# Antibody variants against methionine–tRNA ligase

Our target was methionine–tRNA ligase: MVTIEDFSKIELRIGKIVEVEDLEGAKKPIYAMKVDLGELGIRSIAAGIKDVYSKEQLLGKRVVVVANLDPKRIANFVSEGMVLAAEDESGISLLGPDKELMPGSRVR

We began with this antibody Fv, numbered sequentially along each chain: VH: QVQLVQSGAEVKKPGASVKVSCKASGYTFTKGVMNWMRQAPGQGLEWMGWIILGTRGITYADKFQGRVTFTLDTSISTAYMELSRLRSDDTAVYYCARDISESEYSPEHDEIWGQGTLVTVSS VL: DVVMTQSPLSLPVTLGQPASISCRSSQSVENDYGFTYLHWYLQKPGQSPQLLIYLASNRASGVPDRFSGSGSGTDFTLKISRVEAEDVGVYYCMQDLRPPFTFGQGTKLEIK

Folding the sequences together gives this model.
Amino acid sequence: MVTIEDFSKIELRIGKIVEVEDLEGAKKPIYAMKVDLGELGIRSIAAGIKDVYSKEQLLGKRVVVVANLDPKRIANFVSEGMVLAAEDESGISLLGPDKELMPGSRVR
Amino acid sequence: QVQLVQSGAEVKKPGASVKVSCKASGYTFTKGVMNWMRQAPGQGLEWMGWIILGTRGITYADKFQGRVTFTLDTSISTAYMELSRLRSDDTAVYYCARDISESEYSPEHDEIWGQGTLVTVSS
Amino acid sequence: DVVMTQSPLSLPVTLGQPASISCRSSQSVENDYGFTYLHWYLQKPGQSPQLLIYLASNRASGVPDRFSGSGSGTDFTLKISRVEAEDVGVYYCMQDLRPPFTFGQGTKLEIK
């Protein structure tokens, strides 16, 4: 079991996707994105969702971001966060707020 | 021409601190990452950590966590590595190295290394 | 930590002959997206290391085509098709997938 203190170590924020690009040379379907986190600034985030979302579907979308992950380099792209998704037999869906919220809003 | 020019050699006593500078030129300072490595005399290379030049996101190697600090002064395109509580086994040449690329979305990659800074720790 | 093991550690070679250096990692250095985070460096006498090969098989800018890298998983090889005098130095493999990033012990290439 995890405690509420353990959960509180994860920084979750609402982000707005503002740029989506392909990552050249990747062997798996990945997007390199810029995500607006309000007061935390624009974050570079890689996500393996290229086979389920088009760039048009992603631009402007509100998503839930893990904002305090260690950075990961993917070729020359440095990813500093993760967008949350859920999956069932019908496919993958990004998590976002039910109602529109400002970029950078906290998630609890 | 892309360059990293490091500060000069230093001699320190055990327990002191050292701050090595790494001045960048010829390429956008805030692109990519700056790595810090060291090489003890006659030994191989050891990674100390990195700083993301655009966001200042940092990862320290666990061995150095708590003794090393990376900072930037973007106004003079300079990165710094400070190592505290020096021991004799910290004697090494310290290197900064950064990636160079035309696009963060391409896998094409090159690197430039500073000339190295010898730090000698002796009683 | 990912341990990088090079073989041989000392490599005397006759000018004009081929050379081959092996590097084995204790864990896979391929990420989920198909990039292999294995690089080769040359440190010539009295100089800083310089990048030769990135992502297992790609030559860095200005590196002669007599240098080639290959391998996958945990086994990697650097080859020099015809050794020249300027190739003398210590060769390192390095992984930068999993912190701490780690180097092999080095292979000292010398002309016989």
């Amino acid at each position: 079991m995890v405690t509420i203190e353990d959960f509180s170590k994860i920084e979750l924020r609402i982000g707005k996707i503002v740029e989506v690009e392909d990552l050249e040379g990747a062997k798996k379907p990945i997007y390199a994105m810029k995500v607006d986190l309000g007061e935390l600034g624009i974050r570079s985030i890689a996500a393996g969702i290229k086979d389920v979302y088009s760039k048009e579907q992603l631009l402007g979308k509100r998503v839930v971001v893990v904002a305090n992950l260690d950075p990961k380099r993917i070729a020359n792209f440095v990813s500093e966060g993760m967008v949350l998704a859920a999956e069932d037999e019908s496919g993958i869906s990004l998590l976002g707020p039910d109602k529109e919220l400002m970029p950078g809003s906290r998630v609890r | 021409q892309v360059q990293l020019v490091q500060s000069g050699a230093e001699v320190k006593k055990p327990g002191a601190s050292v701050k090595v500078s790494c001045k960048a030129s010829g390429y956008t300072f805030t692109k990519g990452v700056m790595n810090w490595m060291r090489q003890a005399p006659g030994q191989g290379l050891e990674w100390m950590g990195w700083i993301i030049l655009g966001t200042r996101g940092i990862t320290y190697a666990d061995k150095f966590q708590g003794r090393v600090t990376f900072t930037l002064d973007t106004s003079i395109s300079t990165a710094y590595m400070e190592l505290s509580r020096l021991r004799s086994d910290d004697t090494a040449v310290y290197y900064c190295a950064r990636d160079i690329s035309e696009s963060e979305y391409s896998p094409e990659h090159d690197e430039i290394w500073g000339q190295g800074t010898l730090v000698t720790v002796s009683s | 930590d990912v341990v990088m093991t090079q073989s041989p550690l000392s490599l005397p070679v006759t000018l004009g002959q081929p050379a081959s250096i092996s590097c084995r990692s204790s864990q896979s250095v391929e990420n989920d997206y198909g990039f292999t985070y294995l690089h080769w460096y040359l440190q010539k006498p009295g100089q800083s290391p310089q990048l030769l090969i990135y992502l297992a098989s790609n030559r860095a800018s200005g590196v002669p085509d007599r240098f080639s890298g290959s391998g996958s998983g945990t086994d990697f090889t650097l080859k020099i098709s015809r050794v020249e005098a300027e190739d003398v130095g210590v060769y390192y493999c390095m992984q930068d997938l999993r912190p701490p990033f780690t180097f092999g012990q080095g292979t000292k290439l010398e002309i016989k």

None of these antibodies was made or assayed; every structure and binding outcome was a computed prediction.

## 1. Heavy-chain p.Glu104Phe

Benchmarked against the starting antibody, our first working design, the p.Glu104Phe variant ranked far lower for predicted binding. In CDR-H3, Glu104 had formed a salt bridge with target Lys34 and lain against target Phe77, their backbones hydrogen-bonded. The variant could not be placed reliably on the target. Phenylalanine cannot pair with a positive charge, so losing the bridge probably contributed. We kept glutamate.

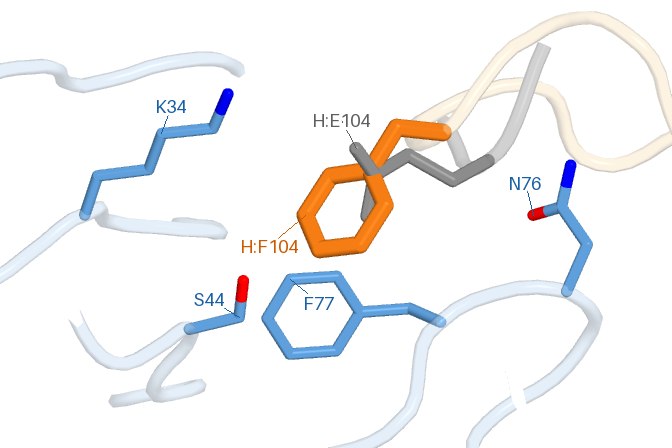
Heavy-chain p.Glu104Phe near target Lys34 and Phe77, with the old side chain gray, the new one orange and target residues blue. Dashes in these pictures mark polar contacts in a single prediction; a bond that most other predictions lack is treated as absent in the text.

## 2. Light-chain p.Phe35Pro

We examined predicted binding for p.Phe35Pro, in CDR-L1, and found rough parity with the working design. Phenylalanine had covered target Gly25, Ala26, Ile74 and Ala75, a patch that proline only grazed. Nearby contacts shifted too, and gains such as a salt bridge from light-chain Glu30 to target Lys27 may have offset the losses. Phenylalanine stayed.

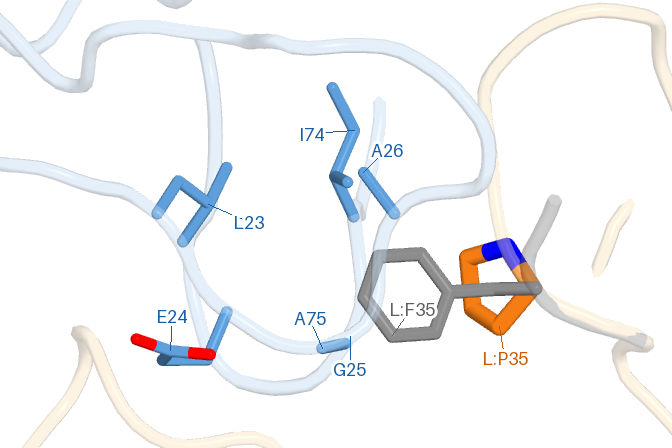
Light-chain p.Phe35Pro beside target Gly25, Ala26, Ile74 and Ala75.

## 3. Heavy-chain p.Tyr105Asp

With p.Tyr105Asp applied in CDR-H3, predicted binding was sharply reduced. Tyrosine had rested against target Glu21, Ala32 and Phe77, hydrogen-bonded to target Glu19, and paired its backbone with that of target Glu24. No dependable binding geometry emerged for the variant. Removing the ring presumably cost packing, while adding a negative charge among glutamates invited repulsion. We dropped the mutation.

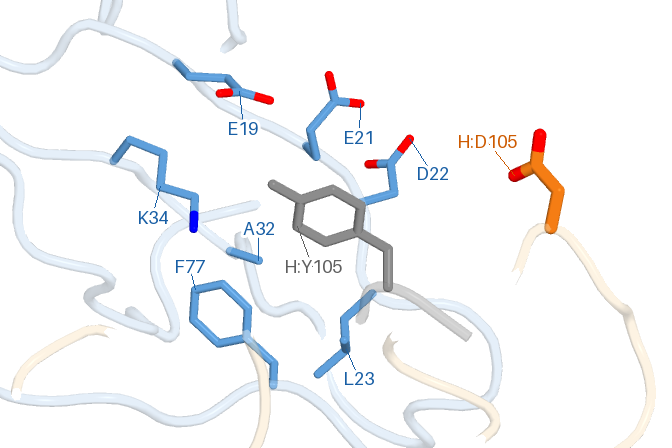
Heavy-chain p.Tyr105Asp, laid onto the earlier design's pose, near target Glu19, Glu21, Ala32 and Phe77.

## 4. Heavy-chain p.Tyr105Pro

Here p.Tyr105Pro lowered predicted binding relative to the working design, and again the modelled placement was uncertain. Proline lacks both tyrosine's broad aromatic face and a backbone hydrogen-bond donor. It brings no negative charge, however, which might explain why the penalty was less severe than with aspartate. Tyrosine remained.

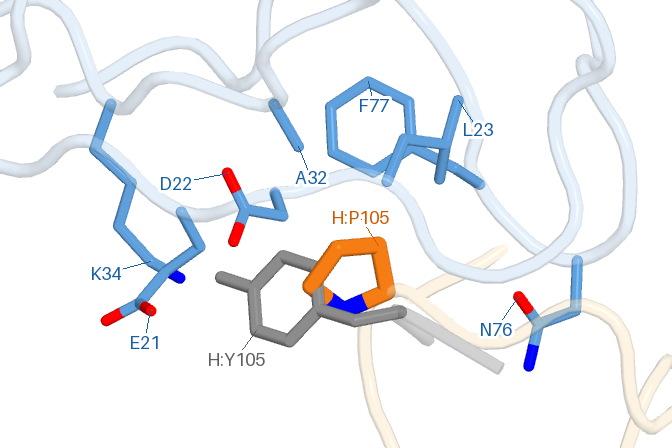
Heavy-chain p.Tyr105Pro with target Glu21, Ala32 and Phe77.

## 5. Heavy-chain p.Pro107Tyr

Once p.Pro107Tyr was made, the predicted interaction stayed about as strong as in the working design. At this CDR-H3 position, proline and tyrosine both leaned against target Glu24. The larger ring found no additional partner, so its bulk apparently bought nothing, and we retained proline.

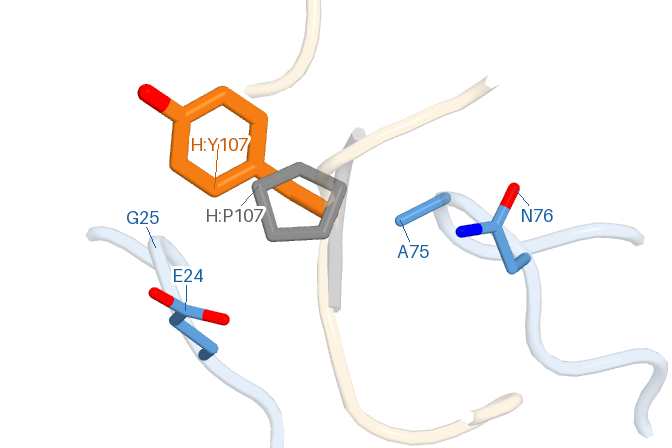
Heavy-chain p.Pro107Tyr near target Glu24, Gly25 and Asn76.

## 6. Heavy-chain p.Gly57Arg

Next came p.Gly57Arg, in CDR-H2: predicted binding improved over the working design. Glycine had scarcely reached target Glu80. Arginine formed a salt bridge with it and donated a hydrogen bond to the backbone of target Leu69. It also approached the positively charged target Arg43, but the new attractions seemingly outweighed that repulsion. This variant became the working design.

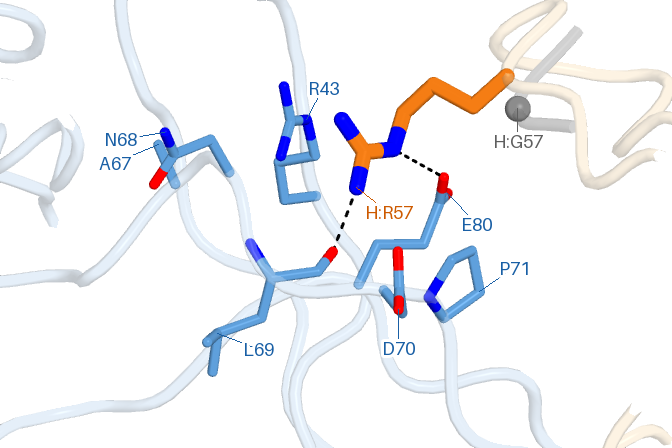
Heavy-chain p.Gly57Arg among target Arg43, Leu69 and Glu80.

## 7. Light-chain p.Tyr33Arg

Compared with the working design, the p.Tyr33Arg variant ranked much lower for predicted binding. This CDR-L1 tyrosine had nestled against target Ile30 and Ile74, its backbone hydrogen-bonded to that of target Lys27. The variant gave no trustworthy complex to inspect. A positive charge was plausibly unwelcome on a hydrophobic patch bordered by lysines. We set it aside.

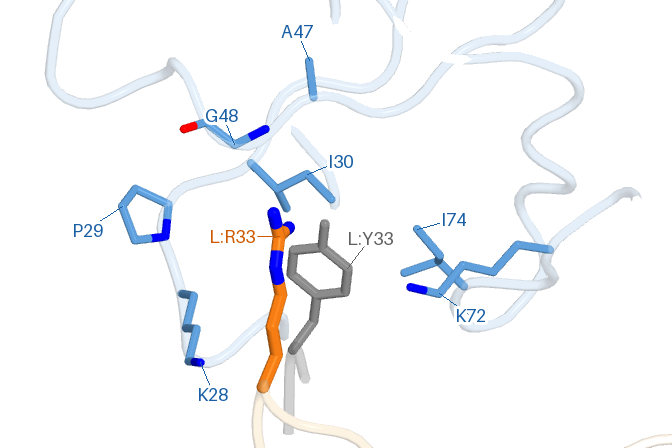
Light-chain p.Tyr33Arg, laid onto the earlier design's pose, near target Lys28, Ile30 and Ile74.

## 8. Heavy-chain p.Ile52Val

For p.Ile52Val, in CDR-H2, the predicted result was a gain in binding over the working design. Isoleucine had touched target Pro71, Val78 and Glu80; valine, one carbon smaller, kept only the Pro71 and Glu80 contacts. A shorter side chain may have eased crowding, but the contacts alone did not explain the gain. We carried valine forward.

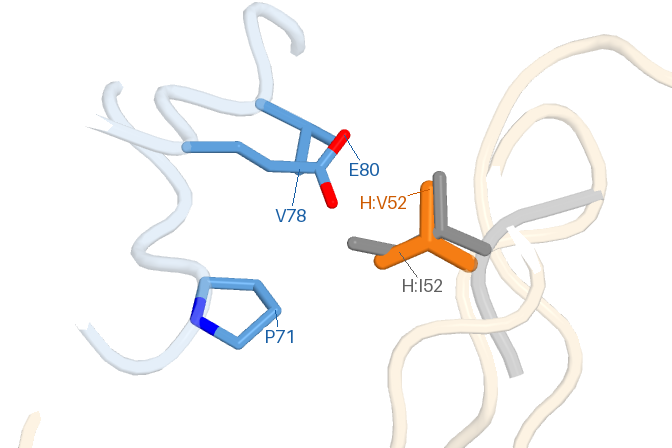
Heavy-chain p.Ile52Val beside target Pro71, Val78 and Glu80.

## 9. Light-chain p.Tyr37Glu

With p.Tyr37Glu applied in CDR-L1, predicted binding was enhanced. Tyrosine had hydrogen-bonded to the target backbone at Arg73 and Ala75. Glutamate kept the Ala75 bond and settled against Arg73, without forming a salt bridge itself.

Elsewhere, heavy-chain Asp99 gained a salt bridge to target Arg73, heavy-chain Val33 met target Val78, and light-chain Phe35 met target Leu23. Replacing the bulky ring may therefore have let the wider interface fit more closely. Glutamate joined the working design.

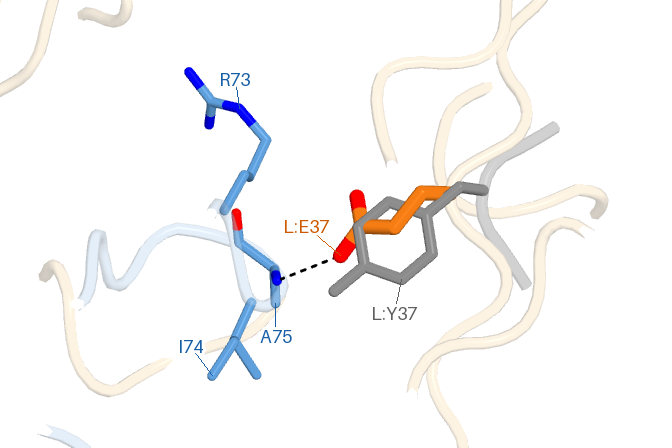
Light-chain p.Tyr37Glu with target Arg73, Ile74 and Ala75.

## 10. Heavy-chain p.Val33Gln

Here p.Val33Gln, in CDR-H1, kept predicted binding roughly steady. Glutamine preserved valine's contact with target Val78 and added a hydrogen bond to target Arg73. Heavy-chain Trp50 also reached that target valine, while light-chain Glu37 lost its packing against the arginine. These changes may have cancelled out, and we stayed with Val33 in the heavy chain.

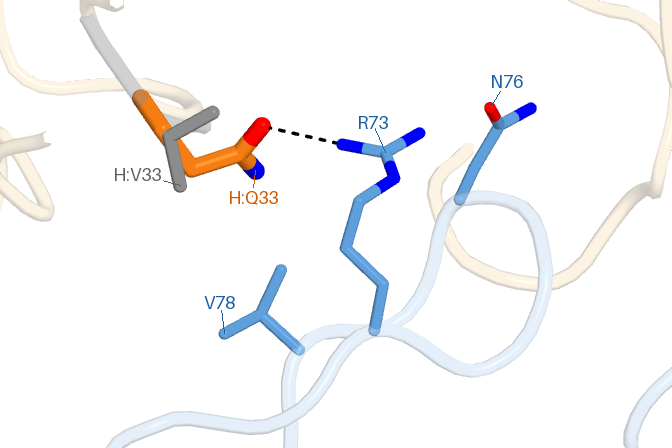
Heavy-chain p.Val33Gln near target Arg73, Asn76 and Val78.

## 11. Heavy-chain p.Trp50Leu

Once p.Trp50Leu was made in CDR-H2, the predicted interaction was severely undermined. Tryptophan had pressed against target Pro71 and Arg73. Leucine made no consistent target contact, and light-chain Glu37 also lost its packing against target Arg73. Hydrophobicity alone seemed insufficient without the reach and flat surface of the indole ring. We kept tryptophan.

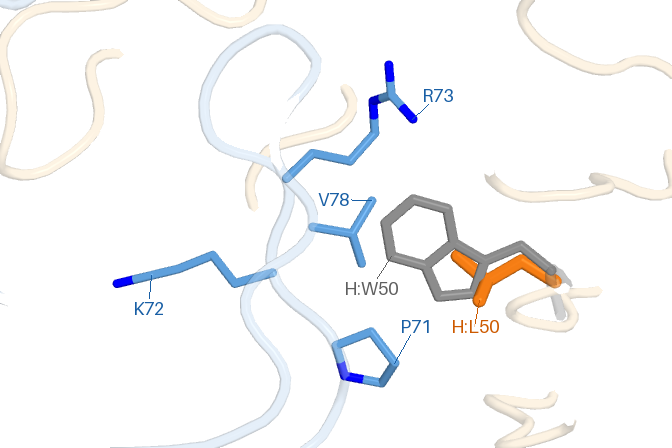
Heavy-chain p.Trp50Leu beside target Pro71 and Arg73.

## 12. Light-chain p.Tyr33Pro

Then came p.Tyr33Pro: predicted binding held about level with the working design. Proline retained tyrosine's contacts with target Ile30 and Ile74 and its backbone bond to target Lys27, adding another to target Lys28. Heavy-chain Ser101 also came against target Asn76. Taken with the arginine variant, this suggested that nonpolar packing mattered here more than aromaticity. With no clear gain, tyrosine stayed.

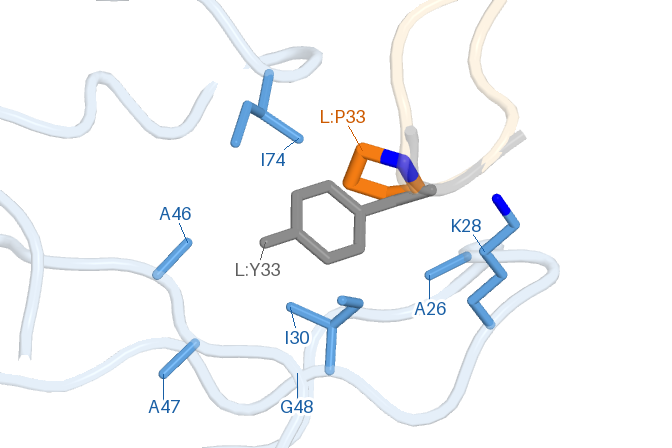
Light-chain p.Tyr33Pro among target Lys28, Ile30 and Ile74.

## 13. Heavy-chain p.Ser106Tyr

Set against the working design, the p.Ser106Tyr variant ranked about equally for predicted binding. This CDR-H3 position kept its backbone hydrogen bond with target Asn76, and the new ring reached target Glu24. Meanwhile, light-chain Asp32 lost its backbone hydrogen bond with target Lys28, perhaps balancing the added packing. We retained serine.

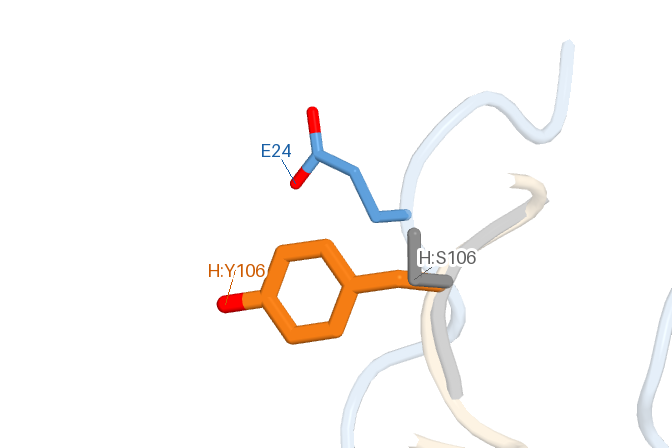
Heavy-chain p.Ser106Tyr next to target Glu24.

## 14. Light-chain p.Glu37Gln

When we examined predicted binding for p.Glu37Gln, the result was near parity with the working design. Glutamine held the hydrogen bond to the backbone of target Ala75 but gave up the packing against target Arg73. The backbone bond between light-chain Asp32 and target Lys28 also disappeared. Because a neutral amide served about as well, glutamate's earlier advantage over tyrosine probably owed more to size or shape than to charge. Glutamate remained.

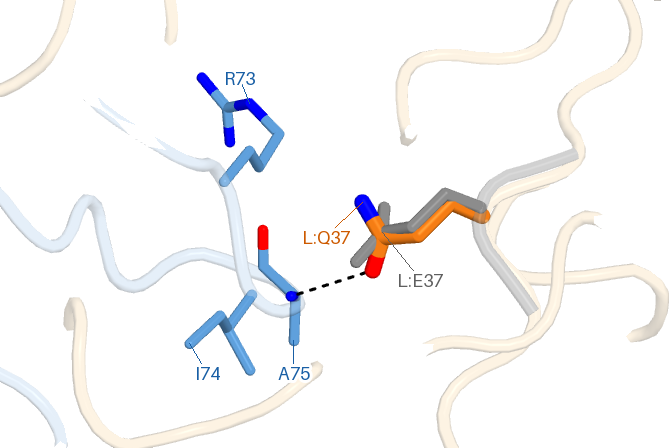
Light-chain p.Glu37Gln with target Arg73, Ile74 and Ala75.

## What the predictions favored

The best design came from variant 9, combining heavy-chain p.Gly57Arg and p.Ile52Val with light-chain p.Tyr37Glu. It ranked far above the start for predicted binding, and its interface was modelled with confidence.

Its sequence was: VH: QVQLVQSGAEVKKPGASVKVSCKASGYTFTKGVMNWMRQAPGQGLEWMGWIVLGTRRITYADKFQGRVTFTLDTSISTAYMELSRLRSDDTAVYYCARDISESEYSPEHDEIWGQGTLVTVSS VL: DVVMTQSPLSLPVTLGQPASISCRSSQSVENDYGFTELHWYLQKPGQSPQLLIYLASNRASGVPDRFSGSGSGTDFTLKISRVEAEDVGVYYCMQDLRPPFTFGQGTKLEIK

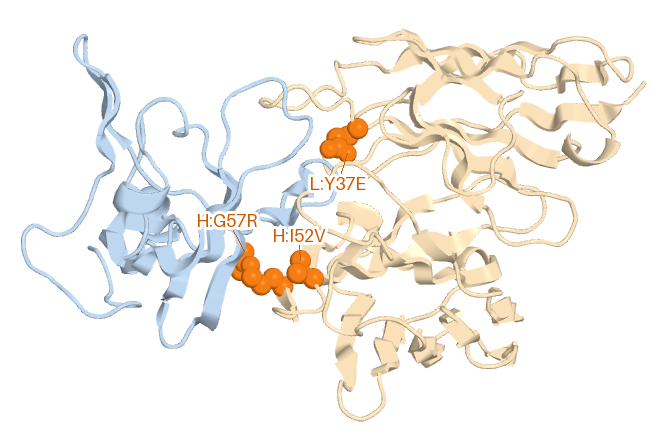
The whole final complex, with the target pale blue, the antibody pale orange and side chains that differ from the start as orange spheres.

So what did this target want? On the heavy chain, the predictions favored large aromatics at Trp50, against target Pro71 and Arg73, and at Tyr105, against target Glu21, Ala32 and Phe77. They favored complementary charges, with Glu104 facing target Lys34 and Arg57 facing target Glu80, and a compact valine at position 52. Heavy-chain Asp99 and light-chain Asp96 also formed salt bridges with target Arg73, though neither was varied.

On the light chain, the predictions favored tyrosine or proline at position 33, over target Ile30 and Ile74, and glutamate or glutamine at 37, bonded to the backbone of target Ala75. Light-chain position 35 and heavy-chain positions 33, 106 and 107 tolerated the mutations tried, without benefit.

The changes to avoid, by these predictions, were trading heavy-chain Glu104 for a hydrophobic ring, putting a positive charge at light-chain position 33, and stripping the aromatic ring from heavy-chain Trp50 or Tyr105, especially by replacing the latter with an acid among the target's glutamates.